# Minibinder variants against a YCII-related domain protein

The target is a YCII-related domain-containing protein from Flavobacteriaceae, and the sequence used here may be a single domain of it. Its binding site spans several strands, a neighbouring helical region and the loops around them.

Target sequence: MRKLILLLLFPFLISAQDNAENKSQFVALYTVGNLWDKDKEPQNQPYFKEHSAFLSKLRKEETITLGARFSDTGMIVLKATDLQSAKALLHQDVAIQNGLFTVEVHPFLPFYRGCLE

Starting binder, a helical miniprotein of 77 residues: SEEERRAEIERLERRALRIGRRARRTSSKAELRRLRRRLLETMDELKKVARGHLGYAFFRAFVQDDQLDYIEEKLRQ

Predicted starting complex, target first:
């Protein structure tokens, strides 16, 4: 048994530590919150511009990997270390903090890997 | 009718997404400028027809930041 064998085993055990930087995927579902005014256009809602900028930043950083809407629900898929980190990240959005939107976050385990345009 | 309005909203949203897909496939600056103009026109139509439609708010945020910014960045290259 050699130091190289221990070092190879040690990197595999350290690889589990290195994989702590690996990210999992989470789905976030946005619905309007109590601050939403049905009589105002989206761009005139308080914090709407800040919400748009926050999501744009995450997309440019490649934290967001998918964005969509279905019915009256906004959806993104994002990378994060764990569920609590994903929630904490999304709650940095002042639109969430002030109740323009509410967000729920769940682990996301995709099993078909298509290409969305 | 509301069904007709929803169909019109979805048609315009799909049109905006098609513009974005075309913008990713072209290197022609003349075409990119035409696509930018068409995207802005489509977004103006959506603003009118989608008044009060809750799902549009999320589409507007995505379309504004993703497609328009992409086209403008590509024109600067």
């Amino acid at each position: 048994m050699r130091k190289l064998i221990l070092l190879l085993l040690f990197p595999f055990l350290i690889s589990a530590q290195d994989n702590a930087e690996n990210k999992s995927q989470f789905v976030a579902l946005y619905t309007v919150g109590n601050l939403w005014d049905k009589d105002k256009e989206p761009q005139n809602q308080p914090y709407f511009k800040e919400h748009s900028a926050f999501l744009s930043k995450l997309r440019k950083e490649e934290t967001i990997t998918l964005g969509a809407r279905f019915s009256d629900t906004g959806m993104i898929v994002l990378k994060a270390t764990d569920l609590q980190s994903a929630k904490a990240l999304l709650h940095q959005d002042v639109a969430i903090q002030n109740g323009l939107f509410t967000v729920e976050v769940h682990p996301f385990l995709p099993f078909y890997r298509g290409c969305l345009e | 009718s509301e069904e007709e309005r929803r169909a019109e909203i979805e048609r315009l949203e799909r049109r905006a997404l098609r513009i974005g897909r075309r913008a990713r496939r072209t290197s022609s600056k003349a075409e990119l400028r035409r696509l930018r103009r068409r995207l802005l026109e489509t977004m103006d139509e959506l603003k009118k027809v989608a008044r009060g439609h809750l799902g549009y708010a999320f589409f507007r945020a995505f379309v504004q930041d993703d497609q328009l910014d992409y086209i403008e960045e590509k024109l600067r290259q």

All structures and binding outcomes here are computational estimates, and none has been measured. Each variant is built on the best design so far and compared with it. Changes always refer to binder residues.

## F58L and D65N

If you make F58L and D65N in the starting binder, predicted binding goes down. Both sit in helix 3, where one replaces an aromatic ring with a smaller aliphatic group and the other removes a negative charge. Neither the start nor this variant can be placed reliably on the target, so contacts cannot explain the drop. Both changes are discarded.

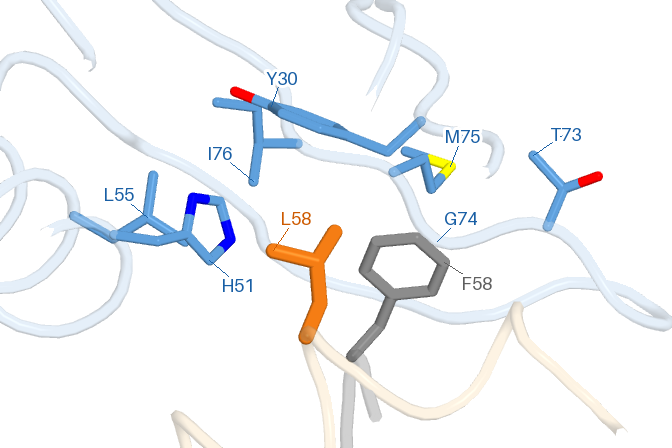
F58L, with the old side chain in gray, the new one in orange and target residues including Y30, L55 and G74 in blue. Throughout, dashed lines are the polar contacts of just the one model drawn; some don't hold up in repeat predictions, and the text doesn't count them.

## L54H and R60M

With L54H and R60M, the binder is predicted to hold the target about as firmly as before. In helix 3, position 54 becomes more polar and position 60 loses its positive charge. The binding mode remains uncertain, and the start stays the best design so far.

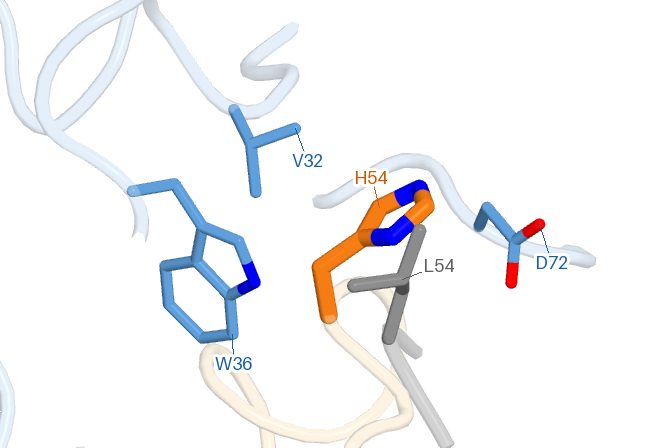
L54H beside target residues V32, W36 and D72.

## L54I

If L54I is made, the binder is expected to bind better. It now takes a well-defined position, with I54 resting against target V32, W36 and D72. Isoleucine is the same size as leucine but branches nearer the backbone, so the gain probably comes from shape. L54I is carried forward.

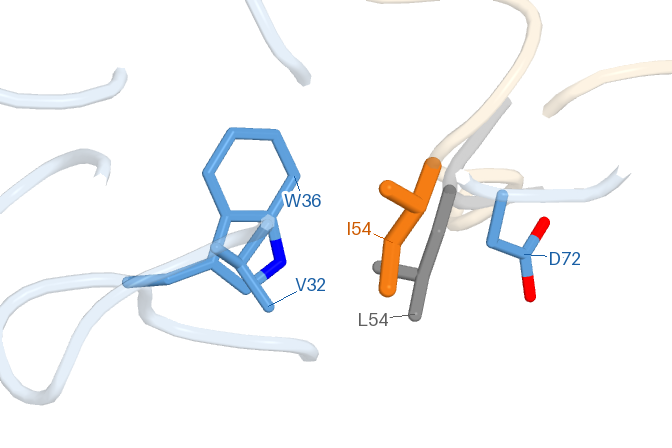
L54I with target residues V32, W36 and D72.

## A57Y and D66N

Making A57Y and D66N sends predicted binding sharply down. Beforehand, these helix 3 residues both reach the target: A57 nestles against W36 and P42, and D66 hydrogen-bonds to S56. Afterwards, no reliable complex emerges. Tyrosine may be too large for the alanine's space, though its effect cannot be separated from that of D66N. Neither is kept.

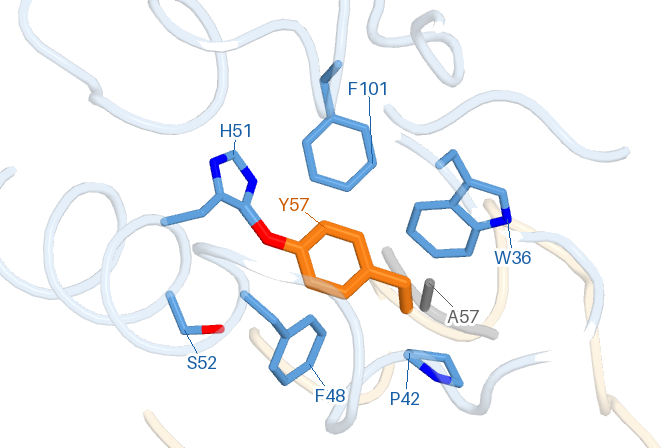
A57Y among target residues including W36, P42 and F48.

## M43Y and G52K

With M43Y and G52K, the modelled binder holds the target far more firmly. In the binder's loop, G52 only grazes target K38 and E41, whereas K52 lies along D39, K40 and E41 and hydrogen-bonds to the D39 backbone. A long, positive side chain plausibly suits this loop's acidic residues.

Position 43, in helix 2, has no lasting target contact either way, but an indirect contribution is possible. Elsewhere, binder R21, F58 and F62 gain contact with target E117, R69 and G74 respectively, while F58 leaves target T31 and binder R60 loses its hydrogen bond to Q43. Both changes are carried forward.

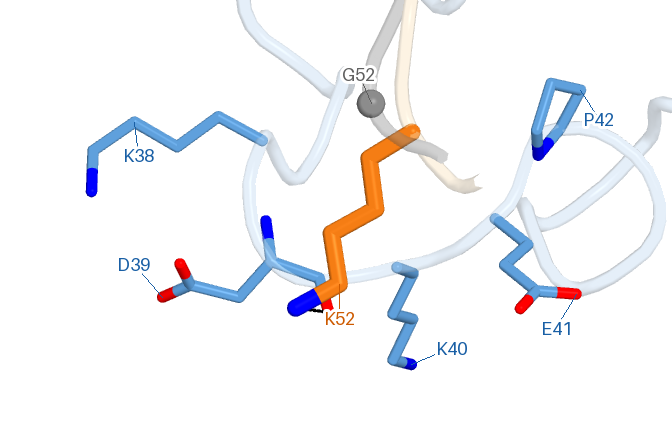
G52K beside target residues K38 through P42.

## R21N, A57V and F58E

If R21N, A57V and F58E are made, the binder is predicted to bind far worse, and its placement becomes uncertain. Before the changes, R21 in helix 1 forms a salt bridge with target E117, A57 meets W36 and P42, and the F58 ring lies among target Y30, R69, D72, T73, G74 and F101. Putting a carboxylate into that partly aromatic pocket is probably costly, although any of the changes could contribute. All are discarded.

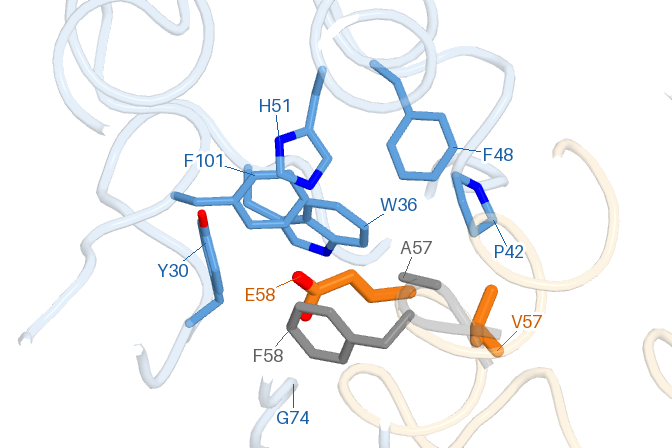
F58E and A57V with target residues including Y30, W36, P42 and F101.

## R51N, A61T and D65H

If you make R51N, A61T and D65H, computed binding falls steeply. R51N removes the loop charge that pairs with target E41. A61T puts a hydroxyl where alanine touches target F48 and bonds through its backbone to S52, while D65H alters a residue that only brushes S52. The variant has no dependable bound structure to show which matters most, and it is set aside.

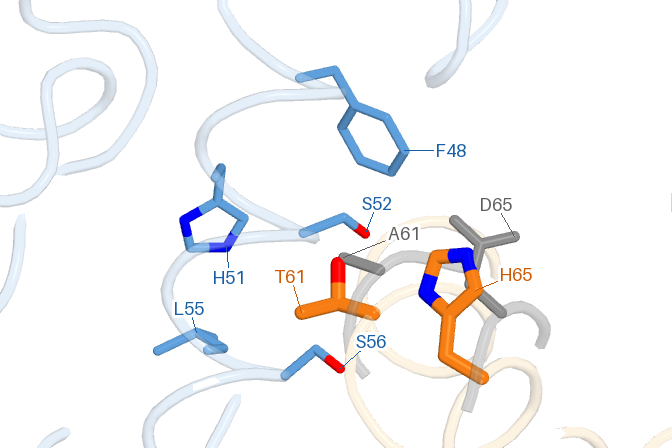
A61T and D65H near target residues including F48, H51 and S52.

## G55W and R60Q

With G55W and R60Q, the binder is predicted to hold the target more firmly. G55, early in helix 3, offers only backbone hydrogen bonds to target R69 and D72. W55 instead leans on R69 and hydrogen-bonds to D72 and the S71 backbone. Tryptophan's broad ring and NH donor seem well matched to this polar patch.

Q60 keeps the arginine's contact with target F48 and adds a hydrogen bond to Q43. Binder F62 also reaches target M75, and A61 trades its hydrogen bond to S52 for close contact. Both changes are carried forward and share the credit.

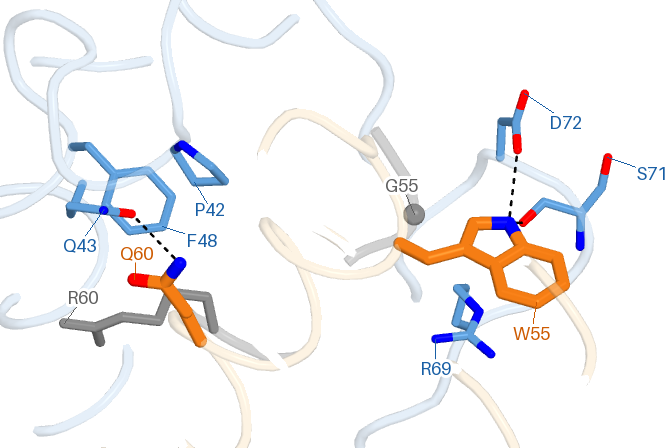
G55W and R60Q with target residues including Q43, F48, R69, S71 and D72.

## K52D and F62I

If K52D and F62I are made, the binder is expected to bind far worse. D52 loses the lysine's hydrogen bond and merely skims the target loop, perhaps repelled by D39 and E41. In helix 3, F62 contacts target L55, G74, M75 and I76 and bonds through its backbone to R59, while I62 reaches only G67. The bond from binder Q60 to target Q43 also disappears. Both sites lose contacts, so neither change takes sole blame, and neither is kept.

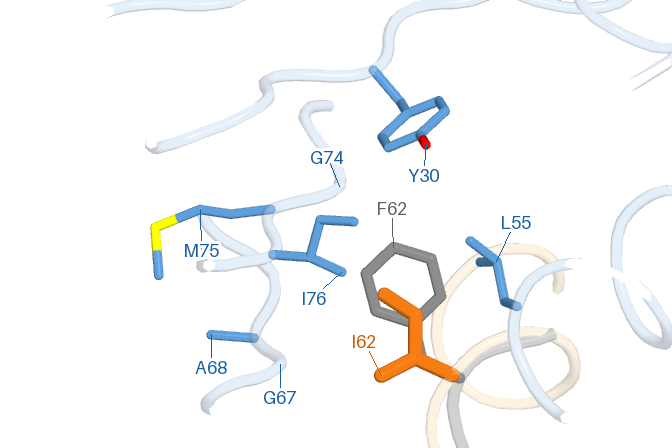
F62I among target residues including L55, G67, M75 and I76.

## K52Y, I54Y and A61L

Making K52Y, I54Y and A61L lowers predicted binding greatly. Y52 still follows the target loop but lacks the bond to D39. Y54 keeps the isoleucine's neighbours and adds a hydrogen bond to target D72, while L61 extends to H51 and F101 and bonds through its backbone to R59.

Meanwhile, binder F58 loses contact with target D72, and Q60 and F62 lose their hydrogen bonds. The bulkier side chains may shift helix 3, so that new local contacts come at their neighbours' expense. The variant is discarded.

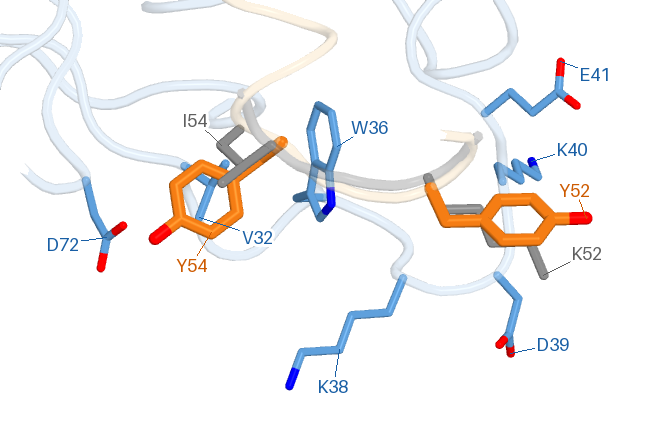
K52Y and I54Y with target residues including V32, W36, D39, E41 and D72.

## R21K, F58R and A61D

With R21K, F58R and A61D, the binder is predicted to hold the target far less firmly and cannot be positioned with confidence. R21K preserves the charge that pairs with target E117. The other changes put charges where F58 meets target Y30 and F101 and where A61 meets F48. The cost of burying those charges is a likely cause, though not an isolated one. None is kept.

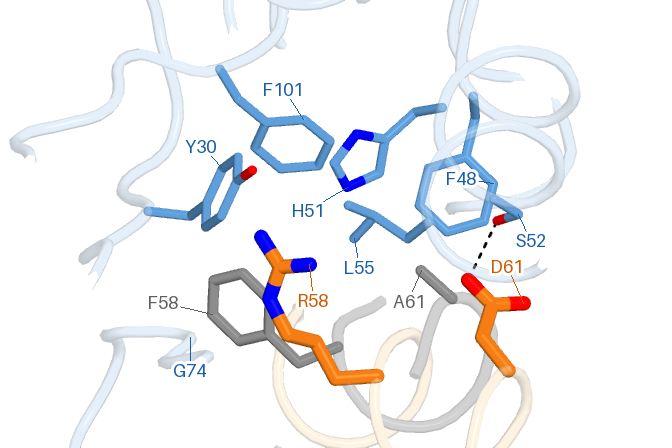
F58R and A61D near target residues including Y30, F48 and F101.

## I54V, D65V and D69H

If I54V, D65V and D69H are made in helix 3, the binder is expected to bind about equally well. V54 retains contact with target D72 but not V32 or W36. V65 gives up a hydrogen bond that D65 now makes to target S52, and H69 gives up a salt bridge to K60. The contacts do not explain the unchanged result, though these interactions may be dispensable. The best design so far stays as it is.

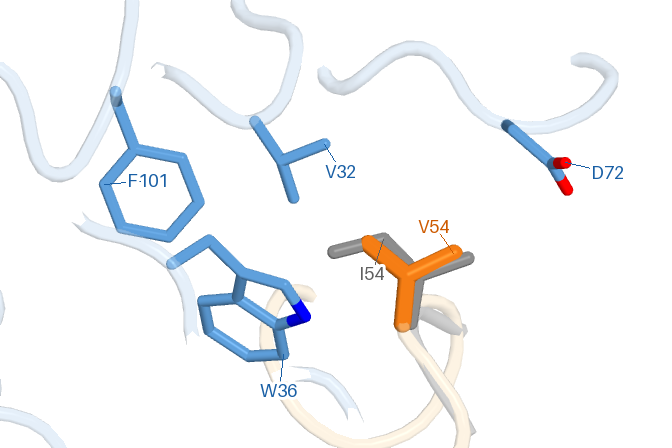
I54V beside target residues V32, W36, D72 and F101.

## F62A

If you make F62A, predicted binding goes down. Alanine preserves the backbone hydrogen bond to target R59 but loses the ring's contacts with L55, G74, M75 and I76. Binder W55 and A61 gain backbone hydrogen bonds, while D69 loses its salt bridge to target K60. As a lone change, this suggests that filling the hydrophobic pocket matters. F62 stays.

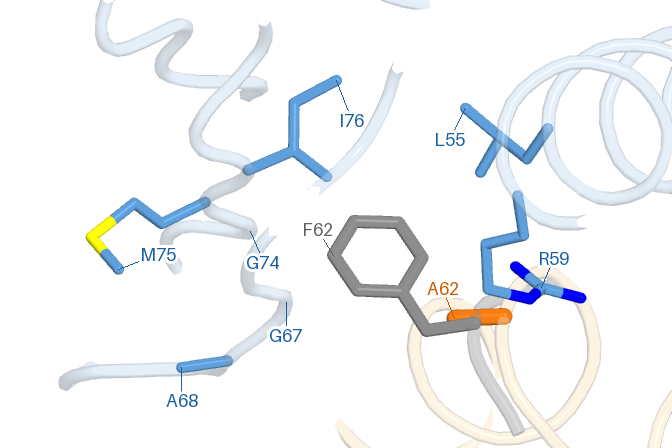
F62A with target residues including L55, R59, M75 and I76.

## A61V, D65W and Y70E

With A61V, D65W and Y70E in helix 3, the modelled binder holds the target more firmly. Where A61 touches target F48 and S52, V61 meets F48, H51 and L55 and bonds through its backbone to R59. W65 replaces a hydrogen bond to S52 with a broad contact across target K49, S52 and A53. Position 70 has no persistent contact before or after.

Binder F62 gains target A68 but loses its bond to R59, and the salt bridge from binder D69 is lost. Better nonpolar coverage of the target helix may outweigh these losses. All three changes are carried forward.

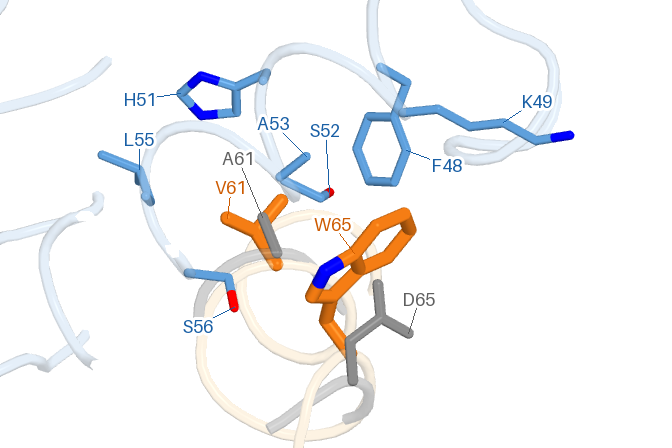
A61V and D65W with target residues including F48, K49, S52, A53 and L55.

## Q60R and F62A

If Q60R and F62A are made, the binder is predicted to bind worse. R60 lies against target P42, Q43 and F48 without the glutamine's hydrogen bond. A62 vacates the pocket and only brushes target R59. Binder W65 gains a hydrogen bond to S56 and D69 regains its salt bridge, apparently without making up the loss. The result resembles F62A alone, leaving the effect of Q60R unclear. Neither is kept.

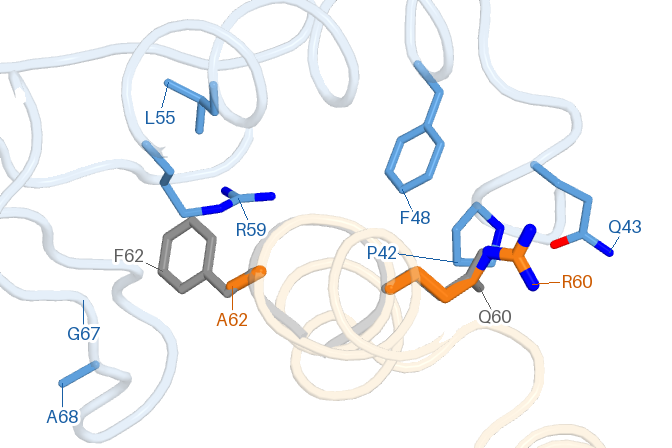
F62A and Q60R near target residues including Q43, F48, L55 and R59.

## E13D and R21Y

Making E13D and R21Y in helix 1 cuts predicted binding sharply. D13 keeps the salt bridge to target R69, and Y21 loses what is by now only a glancing contact with E117. These small differences do not explain so large a drop. Binder I54 gains target F101, but W55 parts from R69, Y56 from P42, and Q60 loses its bond to Q43, which may reflect a shift of the whole binder. The variant is discarded.

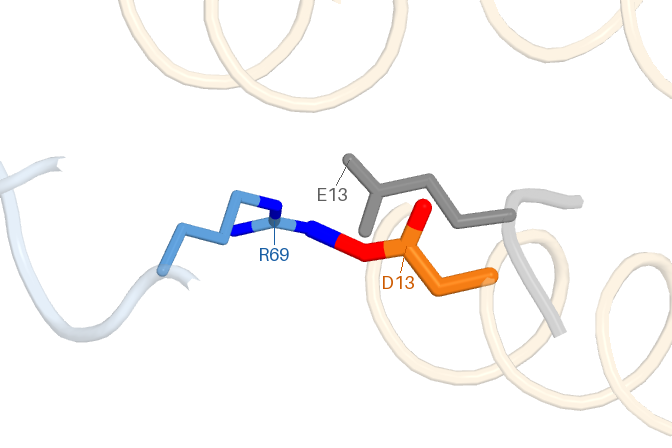
E13D beside target residue R69.

## R21M, A57T and F58I

With R21M, A57T and F58I, the binder is expected to hold the target far less firmly, and no clear binding mode remains. M21 removes a charge near target E117. T57 adds bulk and polarity where alanine fits against target W36, P42 and F48, and I58 removes the ring beside Y30 and F101. The helix 3 changes seem the likelier causes, though neither is tested alone. None is kept.

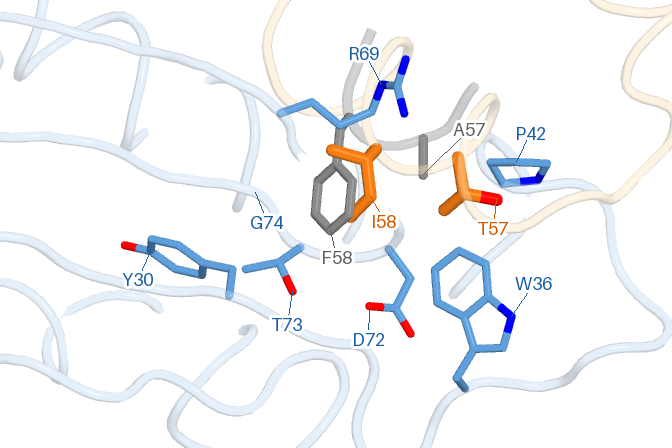
F58I and A57T with target residues including Y30, W36, P42 and R69.

## The design with M43Y, G52K, L54I, G55W, R60Q, A61V, D65W and Y70E

The best design overall combines these changes. It has a confidently modelled interface and is predicted to bind far better than the start.

Final sequence: SEEERRAEIERLERRALRIGRRARRTSSKAELRRLRRRLLETYDELKKVARKHIWYAFFQVFVQWDQLDEIEEKLRQ

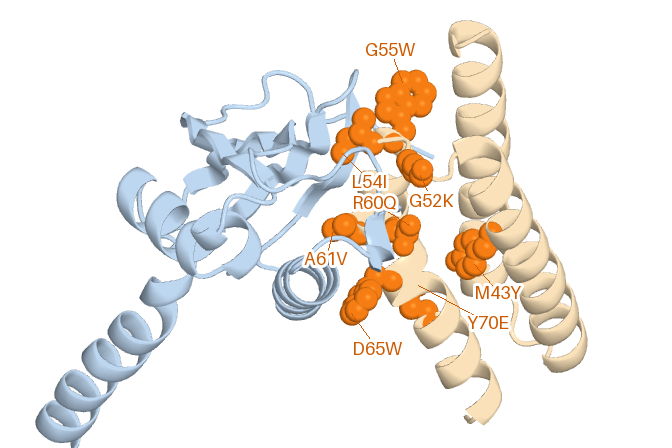
The whole final complex, with the target in pale blue, the binder in pale orange and side chains that differ from the start as orange spheres.

## What this target wants from a binder

The predictions favor an interface carried by binder helix 3, with phenylalanines at 58 and 62. F58 sits by target Y30, R69, T73, G74 and F101, and F62 fills the pocket formed by L55, A68, G74, M75 and I76. Around them, compact nonpolar residues fare best: isoleucine or possibly valine at 54, alanine at 57 and valine at 61. Tryptophans suit position 55, beside target R69 and D72, and position 65, over the target helix.

Among polar contacts, the favored design places binder R51 and K52 by the target's acidic D39 and E41. It also pairs binder Q60 with target Q43, E13 with R69, and D66 with S56 and R59.

The predictions argue against removing either phenylalanine ring, enlarging position 57, putting polar residues at 61 or an acid at 52, and adding bulk at 52, 54 and 61 together. Every variant that replaces binder E13 or R21 also fares far worse. Only L54I and F62A are tested alone, so the other preferences are inferred from combined changes.